# Shaping a helical minibinder against oxalate decarboxylase OxdD

The starting design was an 86-residue minibinder that laid two helices across the strands and neighbouring loops of its target, oxalate decarboxylase OxdD from Bacillota.

Target sequence: MKTERVENMCGGEGHVIIKHILGETELNGKCGLYAEVTLEPGCTLGYHEHHGESETYYILSGEGMYDDNGNSRAVKAGDVTYTPDNCGHGLLNTGLEDLVFMALIIKE

Starting binder: GKKEKYSFMRKLRAMVRAARAVKLSKKEKAEYRAATSNFDILMADAEFHKLMKELKKAIKNKDKKKIKKVLLKILDLHAELKKKNQ

Predicted complex (target, then binder):
Amino acid sequence: MKTERVENMCGGEGHVIIKHILGETELNGKCGLYAEVTLEPGCTLGYHEHHGESETYYILSGEGMYDDNGNSRAVKAGDVTYTPDNCGHGLLNTGLEDLVFMALIIKE
Amino acid sequence: GKKEKYSFMRKLRAMVRAARAVKLSKKEKAEYRAATSNFDILMADAEFHKLMKELKKAIKNKDKKKIKKVLLKILDLHAELKKKNQ
């Protein structure tokens, strides 16, 4: 698995750690991403919109505040979020431990 | 709107910074999670914004004793507001 660290991802504070589960060959132009993502406490995956694609988060551990197309709600382990095409979202780790989630981007 | 959403997230992040800077008991961690997961009731309260100014100042000054004192006041305020709204 390839791991990358992205600073200020989508304008958010801090960094985002992305472990790519699948590479480009396996994604086969059908998915934009299948990764395990980690936000350390206080780190933010900044608000951003999806176009020509959708994105699902599946929260594995931790807790956060999720911005769902402009509406905030708390999320915790076991929760699933879905951002349709032409909608946006963001995620802040409000917990005291790492917030870990799976991210899946499906292309249209 | 947009201004309100920036204020919400900035103040919520200040809560995270405060909680990371101090040691919280198991009970206090539970109170913290309750407050941050139901943060809107604090945002609607005038006393919270006064305490938030004090908290941000304590964070800037790196005054851990003051940070914890003000954070616990915010957690107590949340508990009182939750009781009133039930």

On the binder's first helix, Phe8, Met9, Leu12 and Val16 covered a surface formed by the target's Met65, Leu92, Thr94 and Gly42. Lys5 and Arg20 hydrogen-bonded to the target backbone at either end, while Arg13 and Arg17 paired with target Glu13. From the second helix, Lys29 and Tyr32 rested on target Leu96, and Arg33 formed a salt bridge with target Glu63.

All structures and binding effects described here were computed, not measured in a laboratory. Each candidate was built on, and compared with, the current lead, meaning the best design up to that point. Mutations always refer to the binder.

## M9L, L24V and K29Q

Met9 lay against target Met65 and Leu92, Lys29 leaned on target Leu96, and the binder's loop residue Leu24 only grazed that leucine. Together, M9L, L24V and K29Q were predicted to impair binding severely. No reliable binding mode emerged. Branched leucine may have fitted less well than flexible methionine, but any of the mutations could have been responsible.

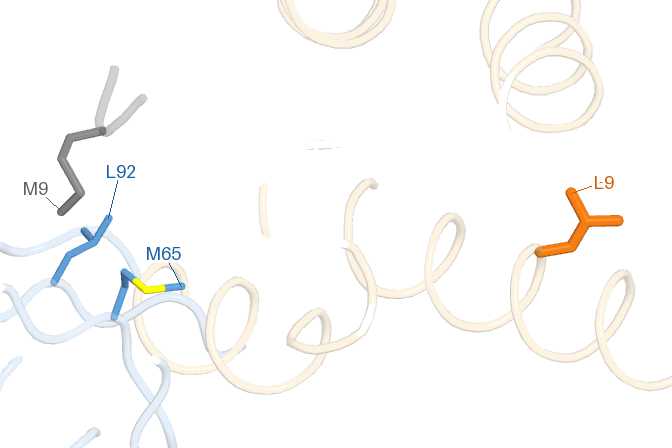
M9L beside target Met65 and Leu92, with the candidate laid onto the earlier pose and the old side chain gray, the new one orange and target residues blue. Each close-up shows one of several predicted models, with close polar atoms joined by dashes; some don't hold up in repeat predictions, and the text doesn't count them.

## K2R and F39M

Neither Lys2 nor Phe39, on the third helix, touched the target consistently. The candidate carrying K2R and F39M was predicted to bind more weakly. The new residues made no lasting contact either, while Lys5 stopped packing on target Gly70, as did Arg13 on target Glu13. Any effect was presumably indirect.

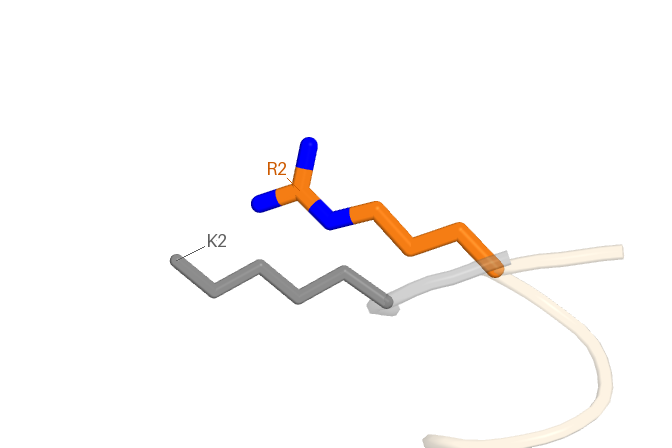
K2R, with no target residue near enough to draw.

## F8H, R13H and R20F

Phe8 covered target Met65, Arg13 bonded to target Glu13 and Thr44, and Arg20 held the backbone of target Pro41. F8H, R13H and R20F were expected to reduce affinity sharply, and the binder could not be placed with confidence. Losing two long hydrogen-bond donors while making a hydrophobic position more polar was probably too much at once.

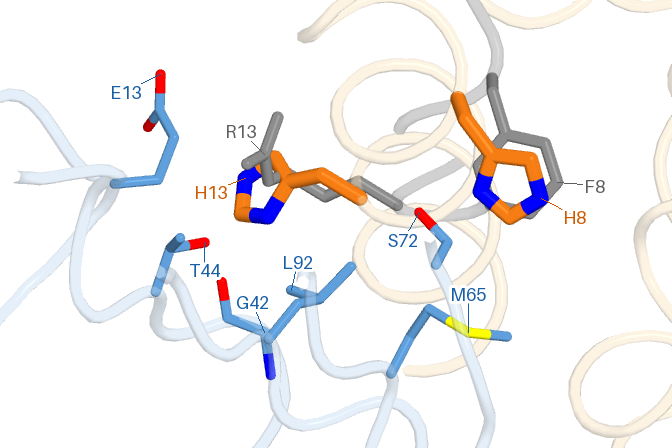
R13H and F8H with target Glu13, Thr44, Met65 and Leu92.

## V16Y and R20T

Val16 sat against target Gly42 and Thr94, one turn from Arg20 and its bond to target Pro41. With V16Y and R20T, the design was predicted to bind far worse. It had no dependable pose. Tyrosine may have been too large so close to the target backbone, and threonine too short to replace the arginine.

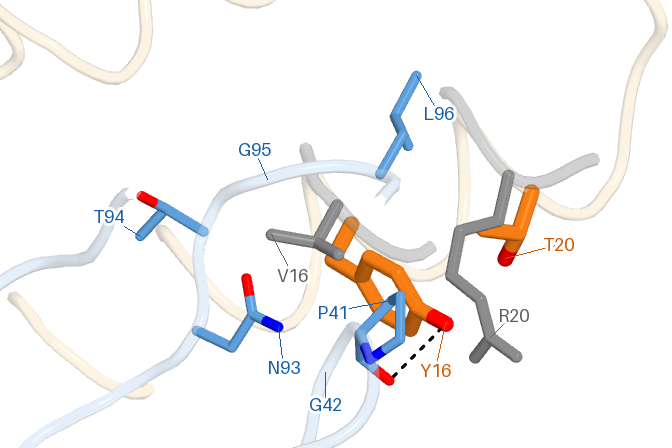
V16Y and R20T with target Pro41, Gly42 and Thr94.

## G1N

Gly1, at the amino terminus, had no persistent partner on the target. G1N was predicted to leave binding essentially unchanged and was not kept. Asn1 found no partner either, and the salt bridge from Arg17 to target Glu13 disappeared at little apparent cost.

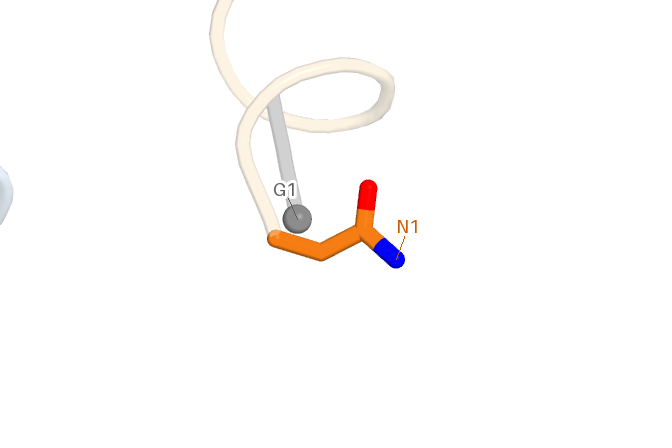
G1N, with no target residue within drawing range.

## F8L, Y32R and R33T

Phe8 touched target Met65, Tyr32 lay on target Leu96 while bonding to the Thr94 backbone, and Arg33 paired with target Glu63. F8L, Y32R and R33T were predicted to destabilize the complex greatly. The binder adopted another pose, with Arg32 forming a salt bridge to target Asp98 and neither Leu8 nor Thr33 engaged. Removing two of the second helix's attachments plausibly let it move.

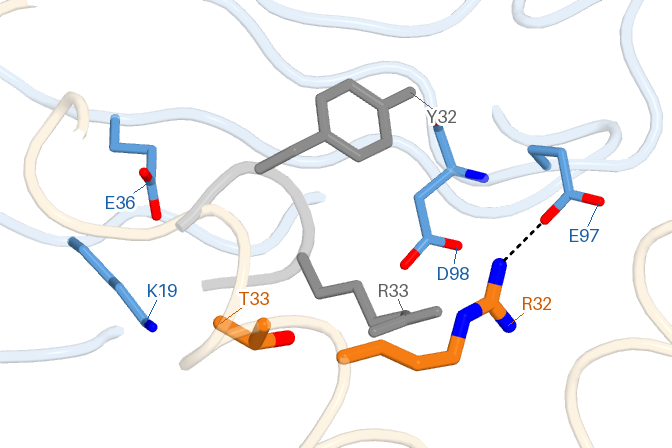
Y32R and R33T near target Glu97 and Asp98, with the old binder laid onto the new pose.

## M9F and K29I

Met9 contacted target Met65 and Leu92, and Lys29 contacted target Leu96. M9F with K29I was predicted to improve binding, making this candidate the current lead. Phe9 kept both partners and added target Asp67, while Ile29 stayed on Leu96, although Arg13 lost its salt bridge to target Glu13. A broad ring and an uncharged, hydrophobic side chain probably suited these nonpolar patches, but their contributions could not be separated.

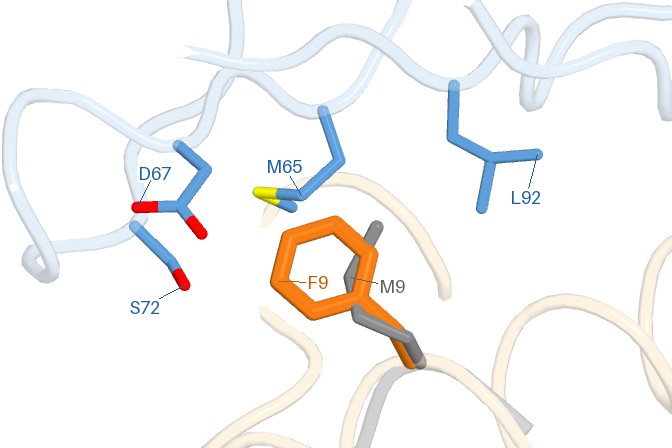
M9F with target Met65, Asp67, Ser72 and Leu92.

## Y32N

Tyr32 both packed against target Leu96 and hydrogen-bonded to the backbone of target Thr94. Y32N alone was predicted to make binding much weaker. Asn32 had no stable contact, and the pose changed. Asparagine can form hydrogen bonds, but it likely lacked the reach and the nonpolar face needed here.

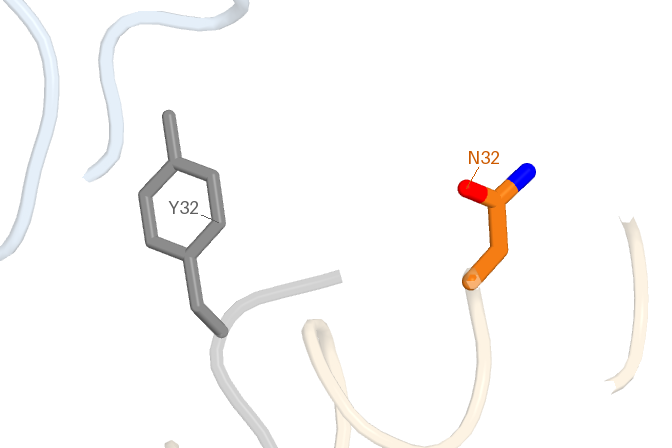
Y32N, with the old binder laid onto the new pose and no target residue close enough to draw.

## R17H

In the current lead, Arg17 only brushed target Glu13. R17H was expected to reduce affinity substantially. His17 made no regular contact, and the interface rearranged: binder Arg10 paired with target Glu13 and Arg13 met target Gly42, while Arg20, Ile29 and Arg33 lost interactions with target Pro41, Leu96 and Glu63, respectively. Arg17's own faint contact did not explain so large an effect.

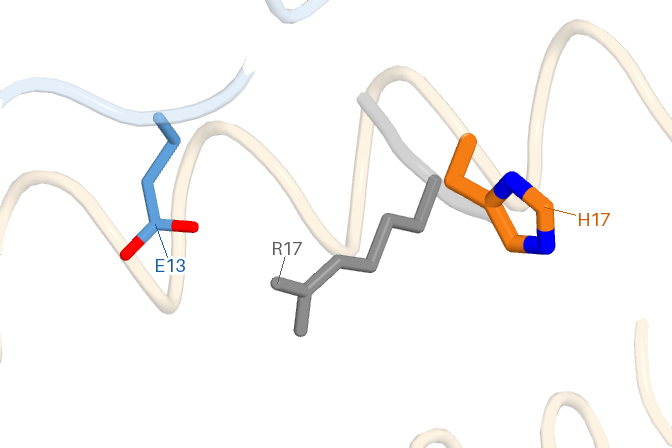
R17H beside target Glu13.

## G1N, K5S and S37R

Gly1 was free, Lys5 rested on target Gly70, and Ser37 skimmed target Met65 and Ala74. The combination of G1N, K5S and S37R was predicted to bind more tightly and became the current lead. Ser5 hydrogen-bonded to the Gly70 backbone. Arg37 reached target Glu63 for a salt bridge and lay against Ala74, despite the positive charge of target Lys76 nearby. Asn1 remained unengaged, and Arg20 lost its bond to target Pro41. Since G1N had seemed neutral alone, the gain probably came from position 5, position 37 or both.

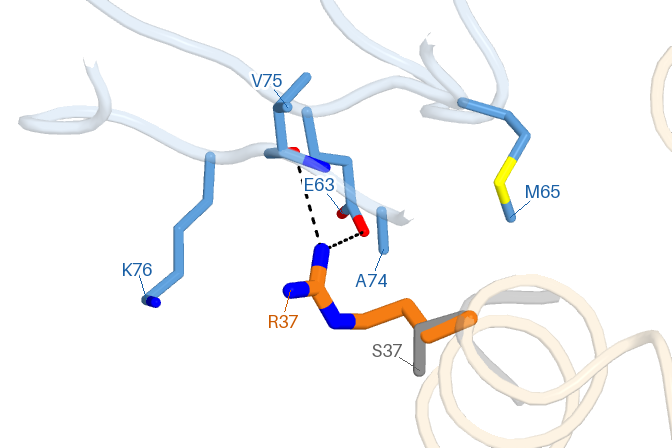
S37R with target Glu63, Met65, Ala74, Val75 and Lys76.

## F8M

Phe8 now touched both Met65 and Ser72 of the target. F8M was predicted to stabilize the complex, and it was carried forward. Met8 contacted only Met65, and Phe9 also left Ser72, but the start of the binder gained interactions. Ser5 hydrogen-bonded to target Ser72, Lys2 packed against target Tyr47, and Asn1 made a backbone-to-backbone hydrogen bond with target Gly70. A slimmer, unbranched side chain may have let this end of the helix settle closer.

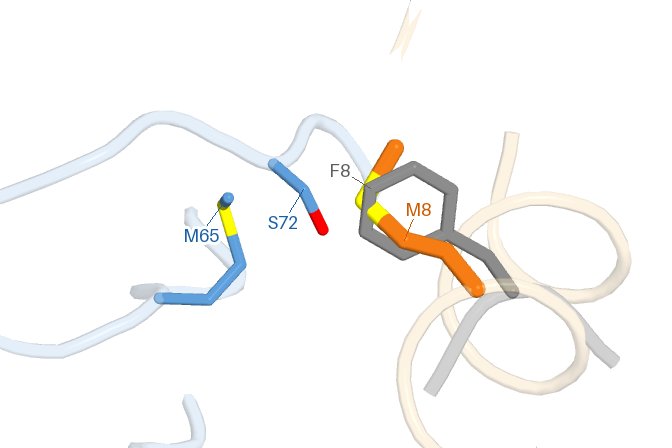
F8M with target Met65 and Ser72.

## V16S, A19M and R37Q

Val16 nestled against target Pro41, Gly42 and Thr94, and Ala19 against target Leu96. Arg37 engaged target Glu63, Ala74, Lys76 and the Val75 backbone. V16S, A19M and R37Q were predicted to impair binding heavily. Ser16 hardly reached the target, and Gln37 retained only a hydrogen bond to Glu63. Met19 still touched Leu96, but Tyr32 no longer did, and Phe9 left target Thr44. Lost hydrophobic packing and a lost charge pair could both have contributed.

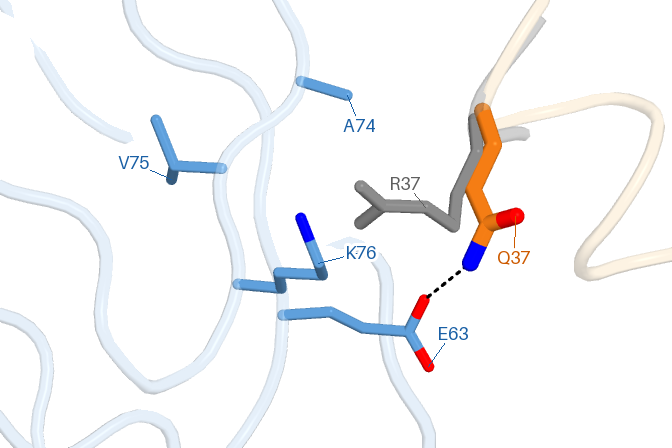
R37Q with target Glu63, Ala74, Val75 and Lys76.

## S5T, R13N and T36H

Ser5 bonded to target Gly70 and Ser72, Arg13 lay along target Glu13 and Leu92, and Thr36 lightly touched target Met65 and Thr94. With S5T, R13N and T36H, the candidate was predicted to bind much more weakly. Thr5 kept the Gly70 bond and met target Asp67, Asn13 bonded to the target's Gly42 backbone, and His36 bonded to target Glu63 and Thr94. However, Phe9, Leu12 and Ala19 lost contact with target Thr44, Leu92 and Leu96, respectively. The new polar bonds apparently did not compensate for looser packing.

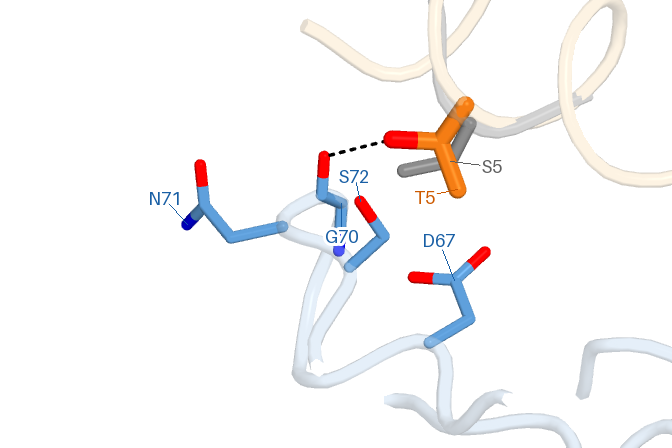
S5T with target Asp67, Gly70, Asn71 and Ser72.

## F9N, R17T and A19S

Phe9 spread across target Thr44, Met65, Tyr66, Asp67, Leu91 and Leu92. Arg17 had no steady partner, and Ala19 met target Leu96. A large loss of affinity was expected from F9N, R17T and A19S. Asn9 kept only Leu92, Ser19 scarcely touched Leu96, and Thr17 was unengaged. Arg37 also withdrew from target Ala74 and Val75. Losing the ring seemed the likeliest cause, though the earlier R17H result left position 17 under suspicion too.

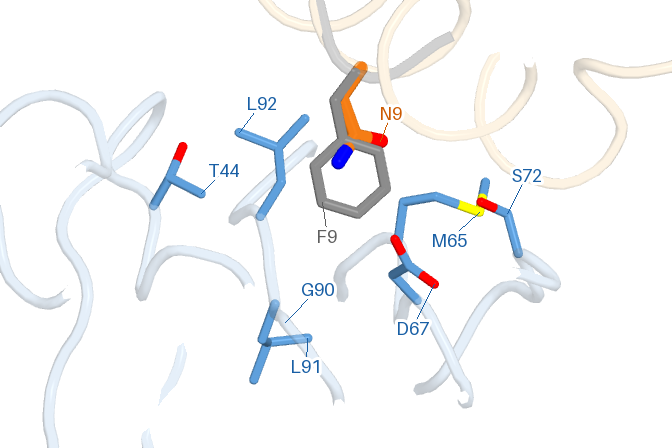
F9N with target Thr44, Met65, Asp67, Leu91 and Leu92.

## S5H, F9Y and R33K

Ser5 held target Gly70 and Ser72, Phe9 occupied the patch around target Met65 and Leu92, and Arg33 paired with target Glu63. S5H, F9Y and R33K were predicted to make the design bind worse. His5 bonded to target Asp67 and Ser72, and Tyr9 to Ser72 and the Tyr66 backbone, but the ring no longer reached Thr44 or Leu91. Lys33 touched Glu63 without a salt bridge. Asn1 lost target Gly70 and Lys2 lost target Tyr47 and Glu49, perhaps because the larger side chains displaced the helix tip.

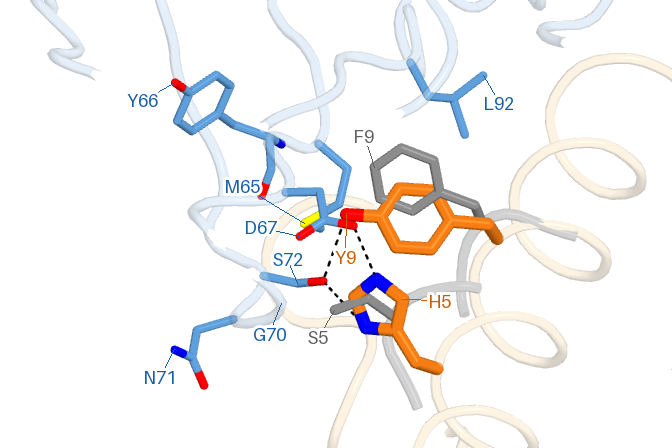
F9Y and S5H with target Met65, Tyr66, Asp67, Gly70, Ser72 and Leu92.

## Y32R

Tyr32 still bridged target Leu96 and the Thr94 backbone. On its own, Y32R was predicted to destabilize the complex severely. No convincing pose was found. Taken with Y32N, this suggested that hydrogen-bonding ability was insufficient without the tyrosine's shape and aromatic surface.

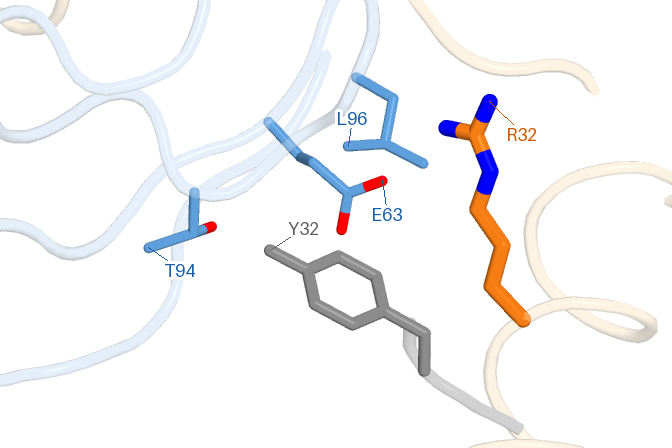
Y32R near target Glu63, Thr94 and Leu96, with the candidate laid onto the earlier pose.

## F9Y, L12Y and A19F

Phe9 and Leu12 shared target Met65 and Leu92, with Leu12 also reaching Thr94, while Ala19 faced target Leu96. F9Y, L12Y and A19F were predicted to weaken binding greatly. The binder's placement became uncertain. Enlarging all three side chains probably overfilled the interface.

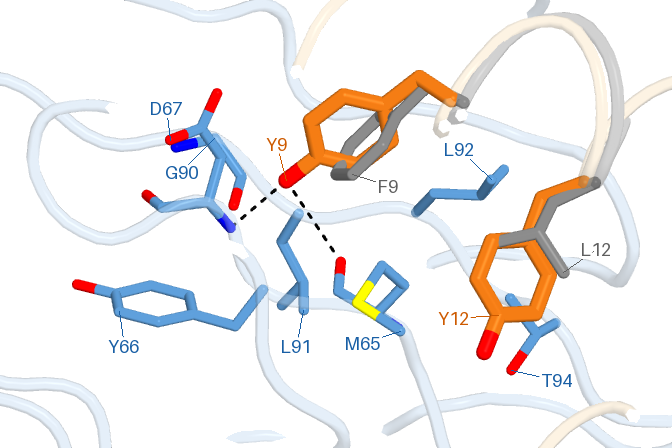
F9Y and L12Y with target Met65, Tyr66, Asp67, Leu92 and Thr94.

## A19P

Ala19 sat within the first helix, its methyl group against target Leu96. A19P was expected to reduce affinity drastically, leaving no trustworthy pose. Proline lacks the amide hydrogen used in helical hydrogen bonding, so it likely distorted the main binding helix.

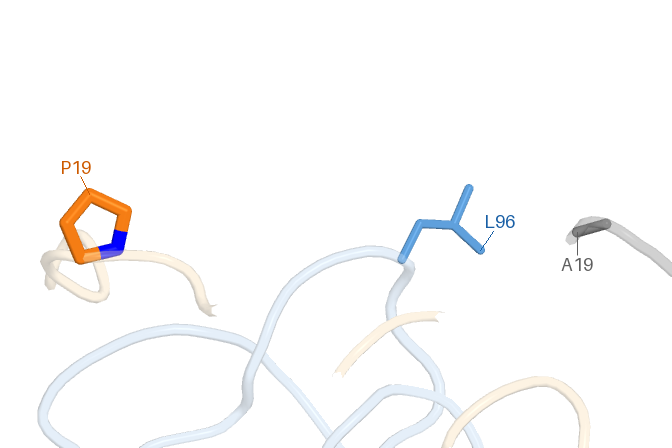
A19P beside target Leu96, with the candidate laid onto the earlier pose.

## What this target wants from a binder

The best design was the F8M candidate, which also carried G1N, K5S, M9F, K29I and S37R. It was predicted to bind far better than the starting design, with a confidently modelled interface.

Final binder: NKKESYSMFRKLRAMVRAARAVKLSKKEIAEYRAATRNFDILMADAEFHKLMKELKKAIKNKDKKKIKKVLLKILDLHAELKKKNQ

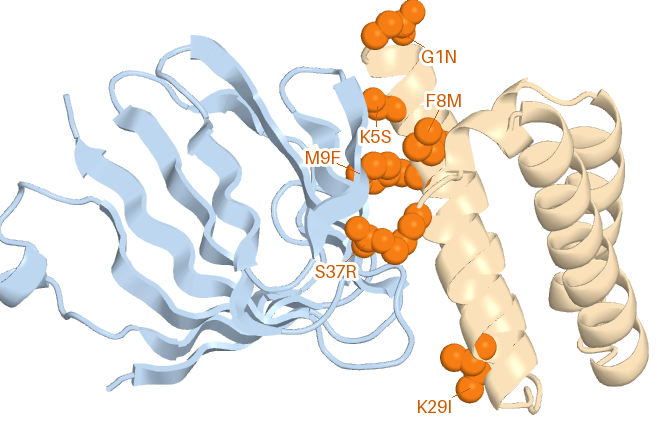
The final complex, with the target pale blue, the binder pale orange and side chains that differ from the start shown as orange spheres.

The predictions favored a closely fitted hydrophobic centre on the first helix: flexible Met8, aromatic Phe9 and aliphatic Leu12 over the target's Met65 and Leu92 patch, followed by compact Val16 and Ala19. On the second helix they favored Tyr32 against target Thr94 and Leu96, with hydrophobic Ile29 nearby.

Around that centre, the favored design used a small hydrogen-bonding Ser5 at target Gly70 and Ser72, Lys2 at target Tyr47 and Glu49, and long arginines at positions 13, 20, 33 and 37, the last two paired with target Glu63. Single mutations gave the clearest support to Met8, Tyr32 and, for unclear reasons, Arg17; most other preferences were inferred from combinations.

The predictions argued against replacing Tyr32 with asparagine or arginine, putting proline in the first helix, crowding the centre with extra rings, and trading nonpolar packing for additional hydrogen bonds.